# Covering the EIIA surface: questions and answers on a small helical binder

## The surface to cover

The target is the ascorbate-specific PTS system EIIA component from Gammaproteobacteria, part of a bacterial system that couples sugar uptake to phosphorylation. The binder covers a patch made of target helices and the loops beside them. Every structure and outcome here is computed by a prediction model; no assay has measured binding.

Target sequence: MITEKHVALNIATDSPQDAICQVGQLMVNNGLVEPSYIEGMLHIYEEFGPYWVLTHGLAMPHARPEDGAIESGFVIMTLEQPLNFGHEEHDPVSIVIGMSATDQNKHIENIQQLTQVLNNKQKINMIMQAKEYPEVIEIMNR

Starting binder, 90 residues: MKEEVLKLLAKFMEDADDDDWDIYDQLLINLVNAGDDEELLEKIKKILSKKPSEITLDDMKDLFKLLGMKVDKKTIEKIYEKREKYIKKR

The target's helices offer greasy residues, I44, F48, I108 and I111, with polar Q104, Q112 and T115 among them. Its loops add Y51, L54, T55, H62, R64 and H90. Two binder helices do most of the covering. In the model, helix 1 places L6 on I111 and A10 on I108. Helix 2 places W21 on I44, H62, A63 and R64, and D25 hydrogen-bonds to Y51, H62 and H107. Further along helix 2, Q26 and I29 pack on Y51, and N33 reaches L54 and T55.

In each trial below, one swap is made in the parent, the best design so far.

## Helix 2 at Y51, helix 1 at Q112

Problem: What does D to E at position 25, in the middle of helix 2, do? The negative charge stays, and the side chain grows by one carbon.

Solution: Predicted binding is sharply reduced, and the parent stays. D25 hydrogen-bonds to the target's Y51, H62 and H107. E25 keeps the bonds to H62 and H107 but loses the one to Y51, though it still packs there. The likely reason is length: the longer acid fits this polar cluster less well.

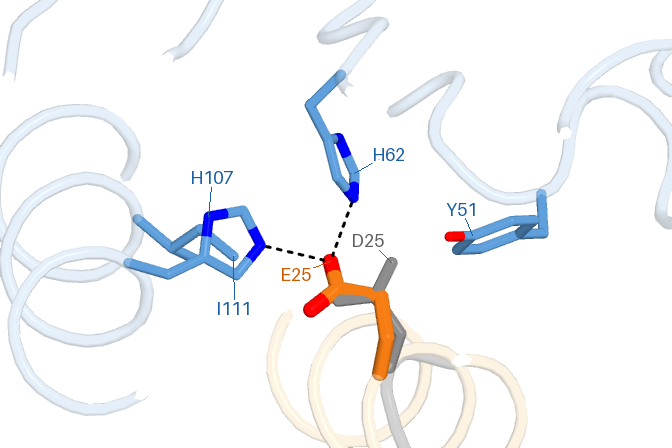
D to E at position 25, with the target's Y51, H62, H107 and I111; old side chain gray, new one orange, target residues blue. Throughout, dashed lines are the polar contacts of just the one model drawn; some don't hold up in repeat predictions, and the text doesn't count them.

Problem: How does I to L at position 29, one turn further along helix 2, fare? Both side chains are greasy and equal in size, but branch differently.

Solution: Predicted binding is essentially unchanged, so I29 remains. I29 packs on the target's Y51; L29 does the same and adds W52. One greasy side chain probably stands in for another here.

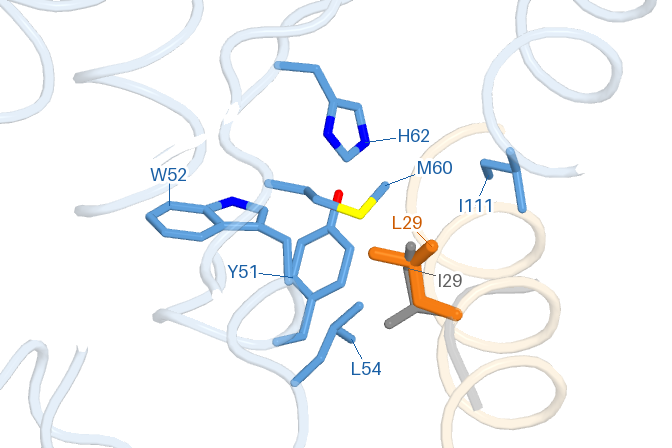
I to L at position 29, with the target's Y51, W52, L54, M60, H62 and I111.

Problem: Near the start of helix 1, what follows from E to K at position 3, a reversal of charge?

Solution: Very little: predicted binding is about the same, and the parent is kept. Both E3 and K3 only graze the target's Q112. With so loose a contact, the sign of the charge seems to matter little.

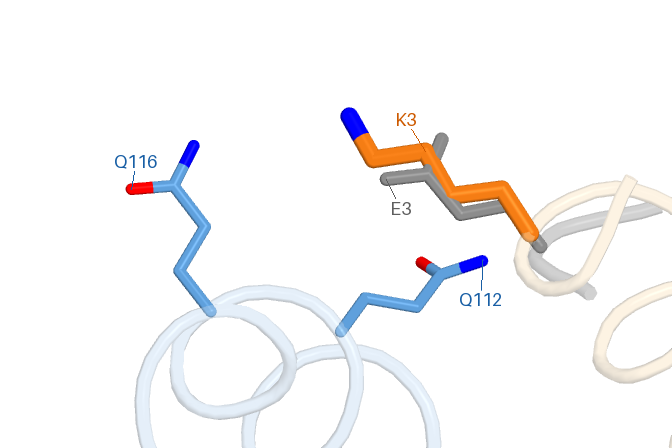
E to K at position 3, with the target's Q112 and Q116.

Problem: Does Q to M at position 26, beside D25 on helix 2, change anything? A polar side chain becomes a greasy one of similar length.

Solution: The predicted effect is close to nil, and Q26 stays in the parent. Q26 packs on the target's Y51, while M26 packs on both Y51 and F48. Nearby, W21 gives up I44 and H62 and picks up P65, which may offset the gain.

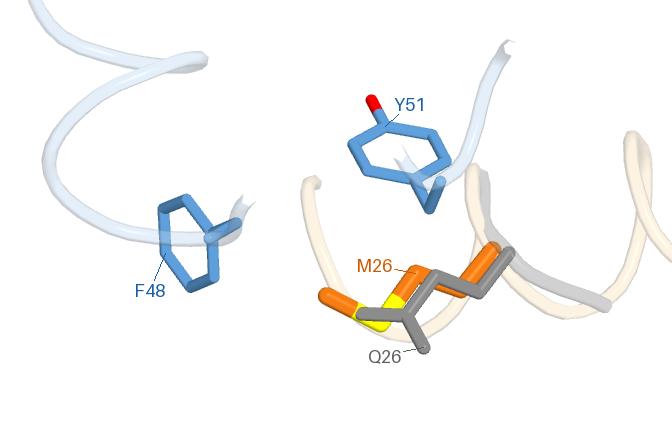
Q to M at position 26, with the target's F48 and Y51.

Problem: And Q to A at the same position 26, which cuts the side chain short?

Solution: This swap is predicted to impair binding, and the parent stands. A26 still touches the target's Y51, but with far less side chain than Q26. Since M26 holds level, lost bulk is a likelier cause than lost polarity.

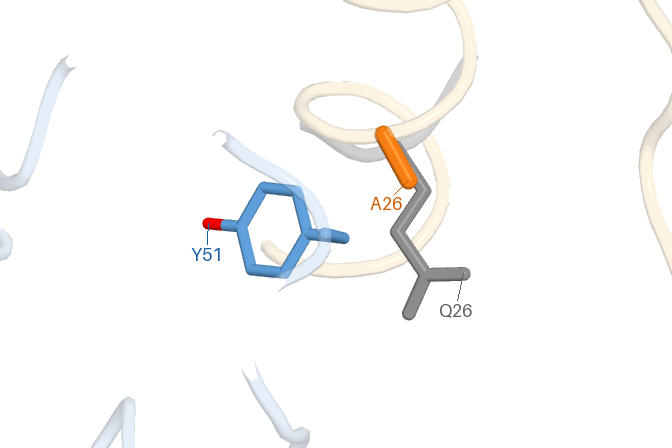
Q to A at position 26, with the target's Y51.

## Helix 1 along the target's I108 to N119

Problem: L to A at position 6 trims a large greasy side chain on helix 1. What is the result?

Solution: Predicted binding is reduced, and L6 is retained. L6 packs on the target's I111, whereas A6 merely brushes Q112. A new hydrogen bond from E3 to Q116 does not make up the difference. The likely cost is the greasy cover lost from I111.

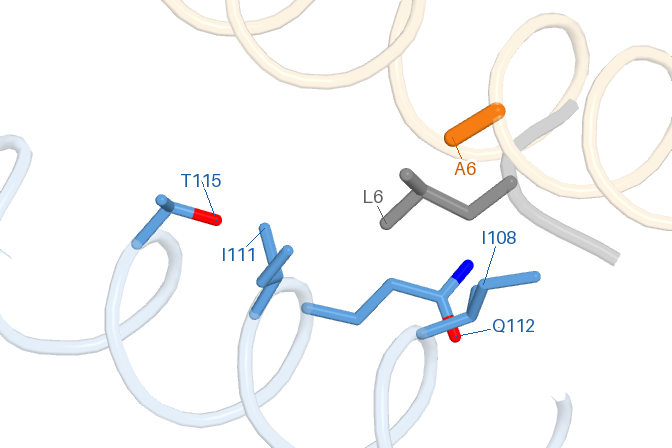
L to A at position 6, with the target's I108, I111, Q112 and T115.

Problem: What if K becomes F at position 2, so that a charged, flexible side chain gives way to an aromatic ring at the start of helix 1?

Solution: Predicted binding is improved, and the design with F2 becomes the new parent. K2 makes only loose contact with the target's T115 and N119; F2 packs firmly on T115. L6 also reaches I108, and I29 reaches H62. The ring probably buries more surface than the lysine did. The backbone hydrogen bond from A10 to Q104 disappears, evidently at no great cost.

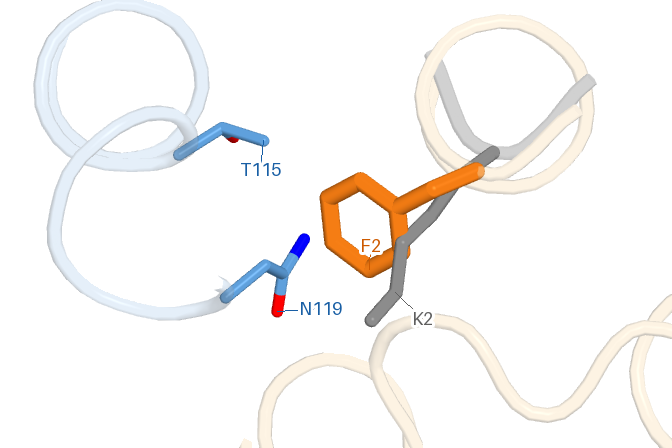
K to F at position 2, with the target's T115 and N119.

## Back to D25 and E3

Problem: In the parent with F2, what does D to G at position 25 do, removing the side chain altogether?

Solution: Predicted binding is sharply reduced, and D25 stays. All of its hydrogen bonds to the target's Y51, H62 and H107 vanish, and G25 makes no steady contact. W21 shifts as well, from I44 towards P65 and Q104. The loss of the acid is the simplest explanation, in keeping with the poor result for E25.

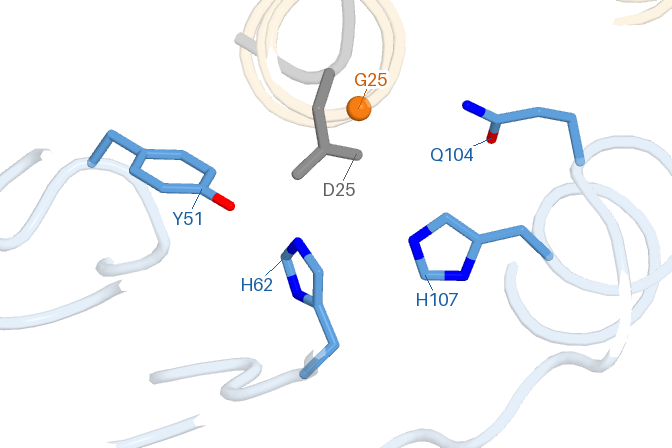
D to G at position 25, with the target's Y51, H62, Q104 and H107.

Problem: Can E to L at position 3, from charged to greasy, make more of the start of helix 1?

Solution: Not by this prediction: binding is about level, and the parent keeps E3. E3 barely meets the target's Q112 and T115, while L3 packs on Q112. That neighbour is polar, so a greasy partner probably gains little from it.

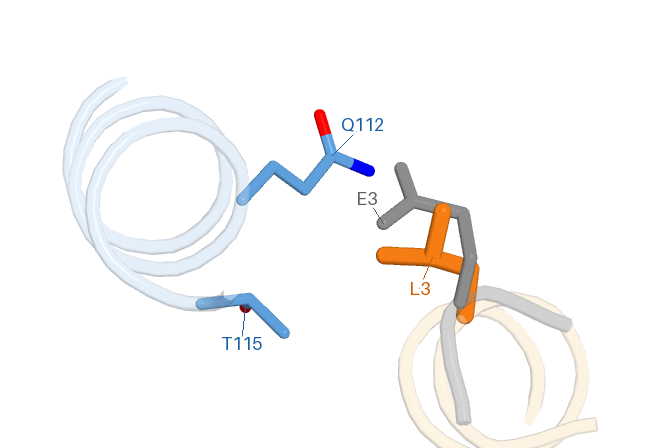
E to L at position 3, with the target's Q112 and T115.

Problem: Is E to Q at position 3 any different, with the charge gone but the polarity kept?

Solution: Again predicted binding is essentially unchanged, and E3 remains. Q3 forms a hydrogen bond to the target's T115, but L6 loses its packing on I108. The two changes may roughly cancel.

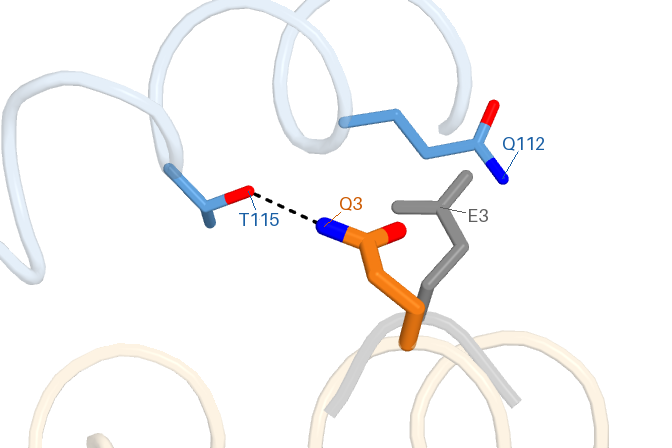
E to Q at position 3, with the target's Q112 and T115.

## Helix 3, and the loops at L54 and H90

Problem: L to I at position 40 is a swap between greasy side chains of equal size on helix 3. Does it register?

Solution: Predicted binding is unchanged, and L40 stays. Neither side chain has steady contact with the target, so a conservative swap has little to alter at the interface.

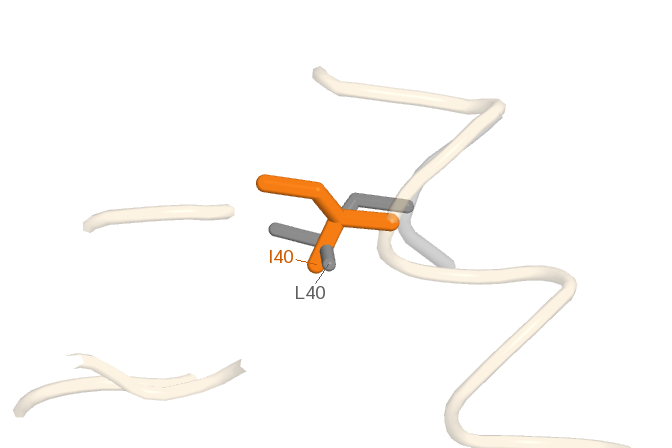
L to I at position 40, where no target residue is close enough to be drawn.

Problem: Near the end of helix 2, what does N to M at position 33 do, trading a polar side chain for a longer greasy one?

Solution: The prediction barely moves, and N33 is kept. N33 packs on the target's L54 and hydrogen-bonds to T55, including its backbone, and to H90. M33 loses those bonds but packs on L54 and H90. Its added greasy contact may compensate.

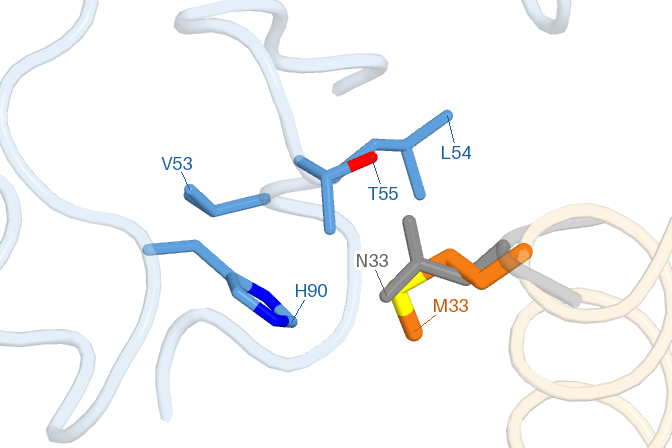
N to M at position 33, with the target's V53, L54, T55 and H90.

Problem: Does N to Q at position 33 do better, keeping the same polar group on a longer side chain?

Solution: It comes out about equal, and the parent stands. Q33 keeps the hydrogen bonds to the target's T55 and its backbone, and packs on L54, T55 and H90, but the bond to H90 is gone. More packing for one less bond could explain the tie.

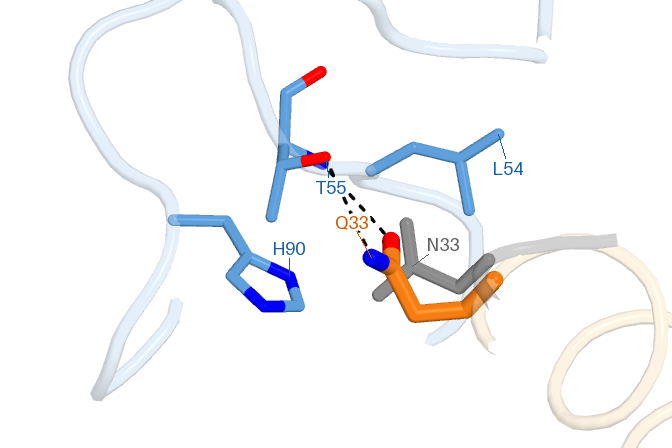
N to Q at position 33, with the target's L54, T55 and H90.

## The corner at F48, Y51 and R64

Problem: Position 26 returns, now with Q to R. What does a long, positively charged side chain do there?

Solution: It is predicted to improve binding, and the design with both F2 and R26 becomes the parent. R26 still packs on the target's Y51 and its side chain hydrogen-bonds to the backbone of F48. Elsewhere W21 gains F48, and D18, in the loop before helix 2, forms a salt bridge with R64, although it also sits near the like-charged E66. The arginine's reach and polarity probably help, but these neighbouring shifts may share in the effect.

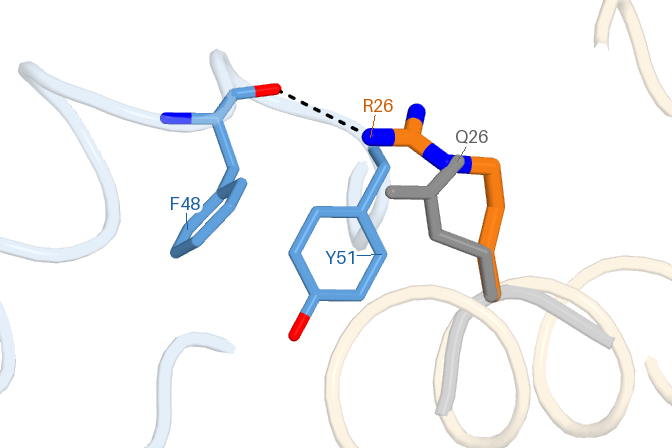
Q to R at position 26, with the target's F48 and Y51.

Problem: At the start of helix 2, can a smaller aromatic ring do the job, with W to Y at position 21?

Solution: The predicted effect is negative, and W21 stays. W21 packs on the target's I44, F48 and R64; Y21 keeps only R64 and adds P65. R26 also loses its bond to the F48 backbone. The smaller ring likely covers too little of the greasy surface.

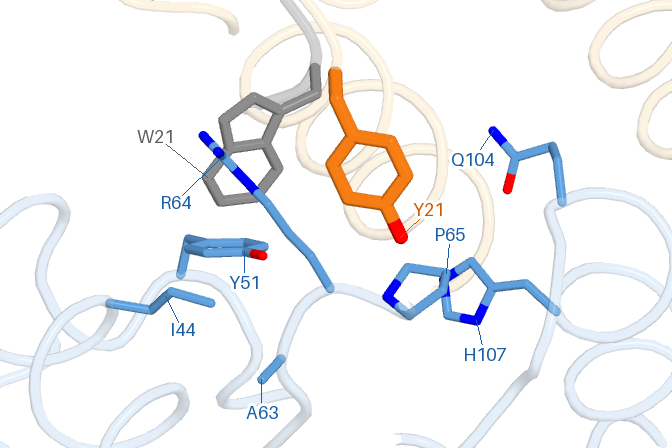
W to Y at position 21, with the target's I44, Y51, A63, R64, P65, Q104 and H107.

Problem: What of I to M at position 29, a longer and more flexible greasy side chain?

Solution: Predicted binding holds steady, and I29 remains. I29 touches the target's Y51, while M29 spreads over Y51, W52, M60 and H62. The extra contacts bring no predicted gain; a flexible side chain may pay for them by being held in place.

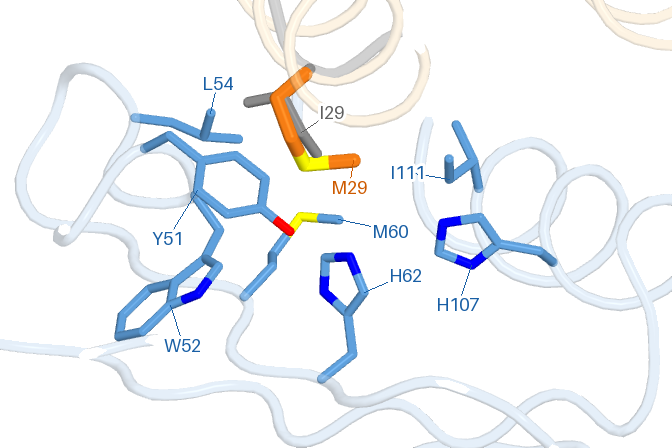
I to M at position 29, with the target's Y51, W52, L54, M60, H62, H107 and I111.

Problem: Y to F at position 24 removes a single hydroxyl from helix 2. Is it missed?

Solution: Predicted binding is reduced, so Y24 is kept. Neither side chain has steady contact with the target. The D18 salt bridge to R64 and the W21 packing on F48 both disappear, but the contacts do not show why this hydroxyl matters.

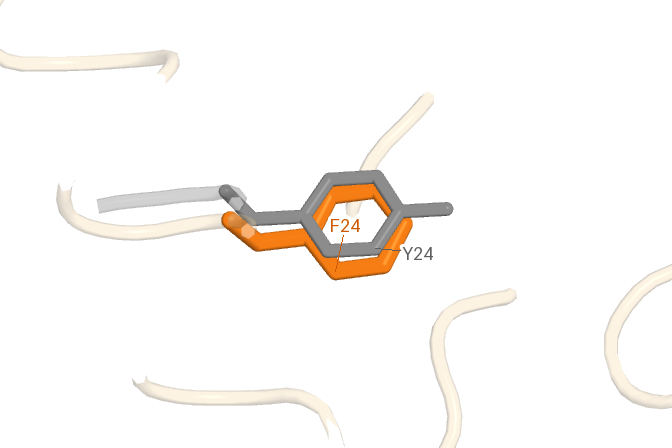
Y to F at position 24, where no target residue is close enough to be drawn.

## The turn after helix 2

Problem: G to L at position 35 puts a large greasy side chain into a loop. What comes of it?

Solution: Predicted binding is about the same, and G35 stays in the parent. G35 just grazes the target's N119, whereas L35 packs on L118 and N119. Meanwhile D18 loses its salt bridge to R64, and W21 its packing on F48. New contact in one place may be offset by losses in another.

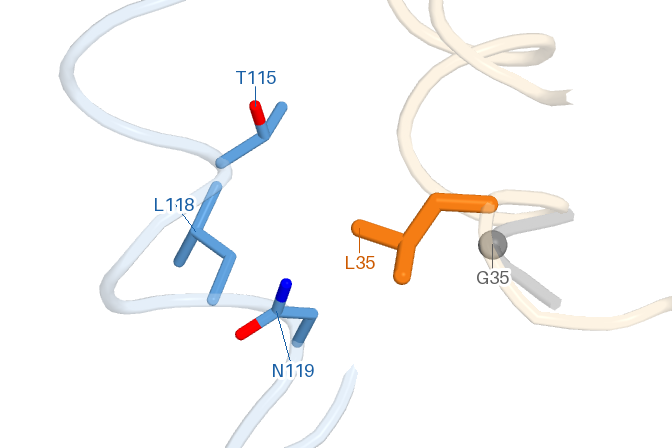
G to L at position 35, with the target's T115, L118 and N119.

## What this target wants from a binder

The best design carries two swaps, K to F at position 2 and Q to R at position 26, and is predicted to bind better than the start.

Final binder: MFEEVLKLLAKFMEDADDDDWDIYDRLLINLVNAGDDEELLEKIKKILSKKPSEITLDDMKDLFKLLGMKVDKKTIEKIYEKREKYIKKR

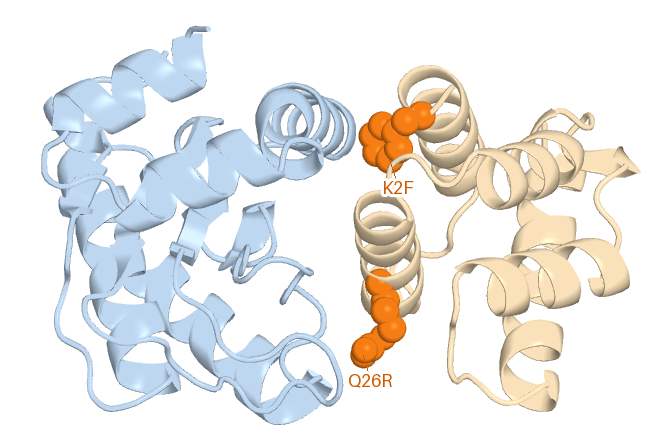
The whole final complex, target pale blue and binder pale orange, with the side chains that differ from the start as orange spheres.

The predictions favor a short acid at position 25, facing the target's Y51, H62 and H107. Both a longer acid and no side chain at all cost heavily, so this is the position to leave alone.

They also favor broad greasy or aromatic cover: W at 21 over I44 and F48, L at 6 over I108 and I111, and F at 2 against T115. Trimming W21 or L6 is best avoided. Position 26 needs a side chain with some length; R does best, reaching the F48 backbone, M merely matches Q, and A falls short.

Other positions are tolerant. Position 29 accepts I, L or M, and position 33 accepts N, Q or M near L54 and T55. Position 3 takes E, K, L or Q with little predicted change. Y24 deserves caution, since losing its hydroxyl hurts for reasons the contacts leave open.

A wider lesson is that counting contacts is not enough. M29 and L35 both touch more of the target without any predicted gain, while the modelled bond from A10 to Q104 comes and goes with little visible effect.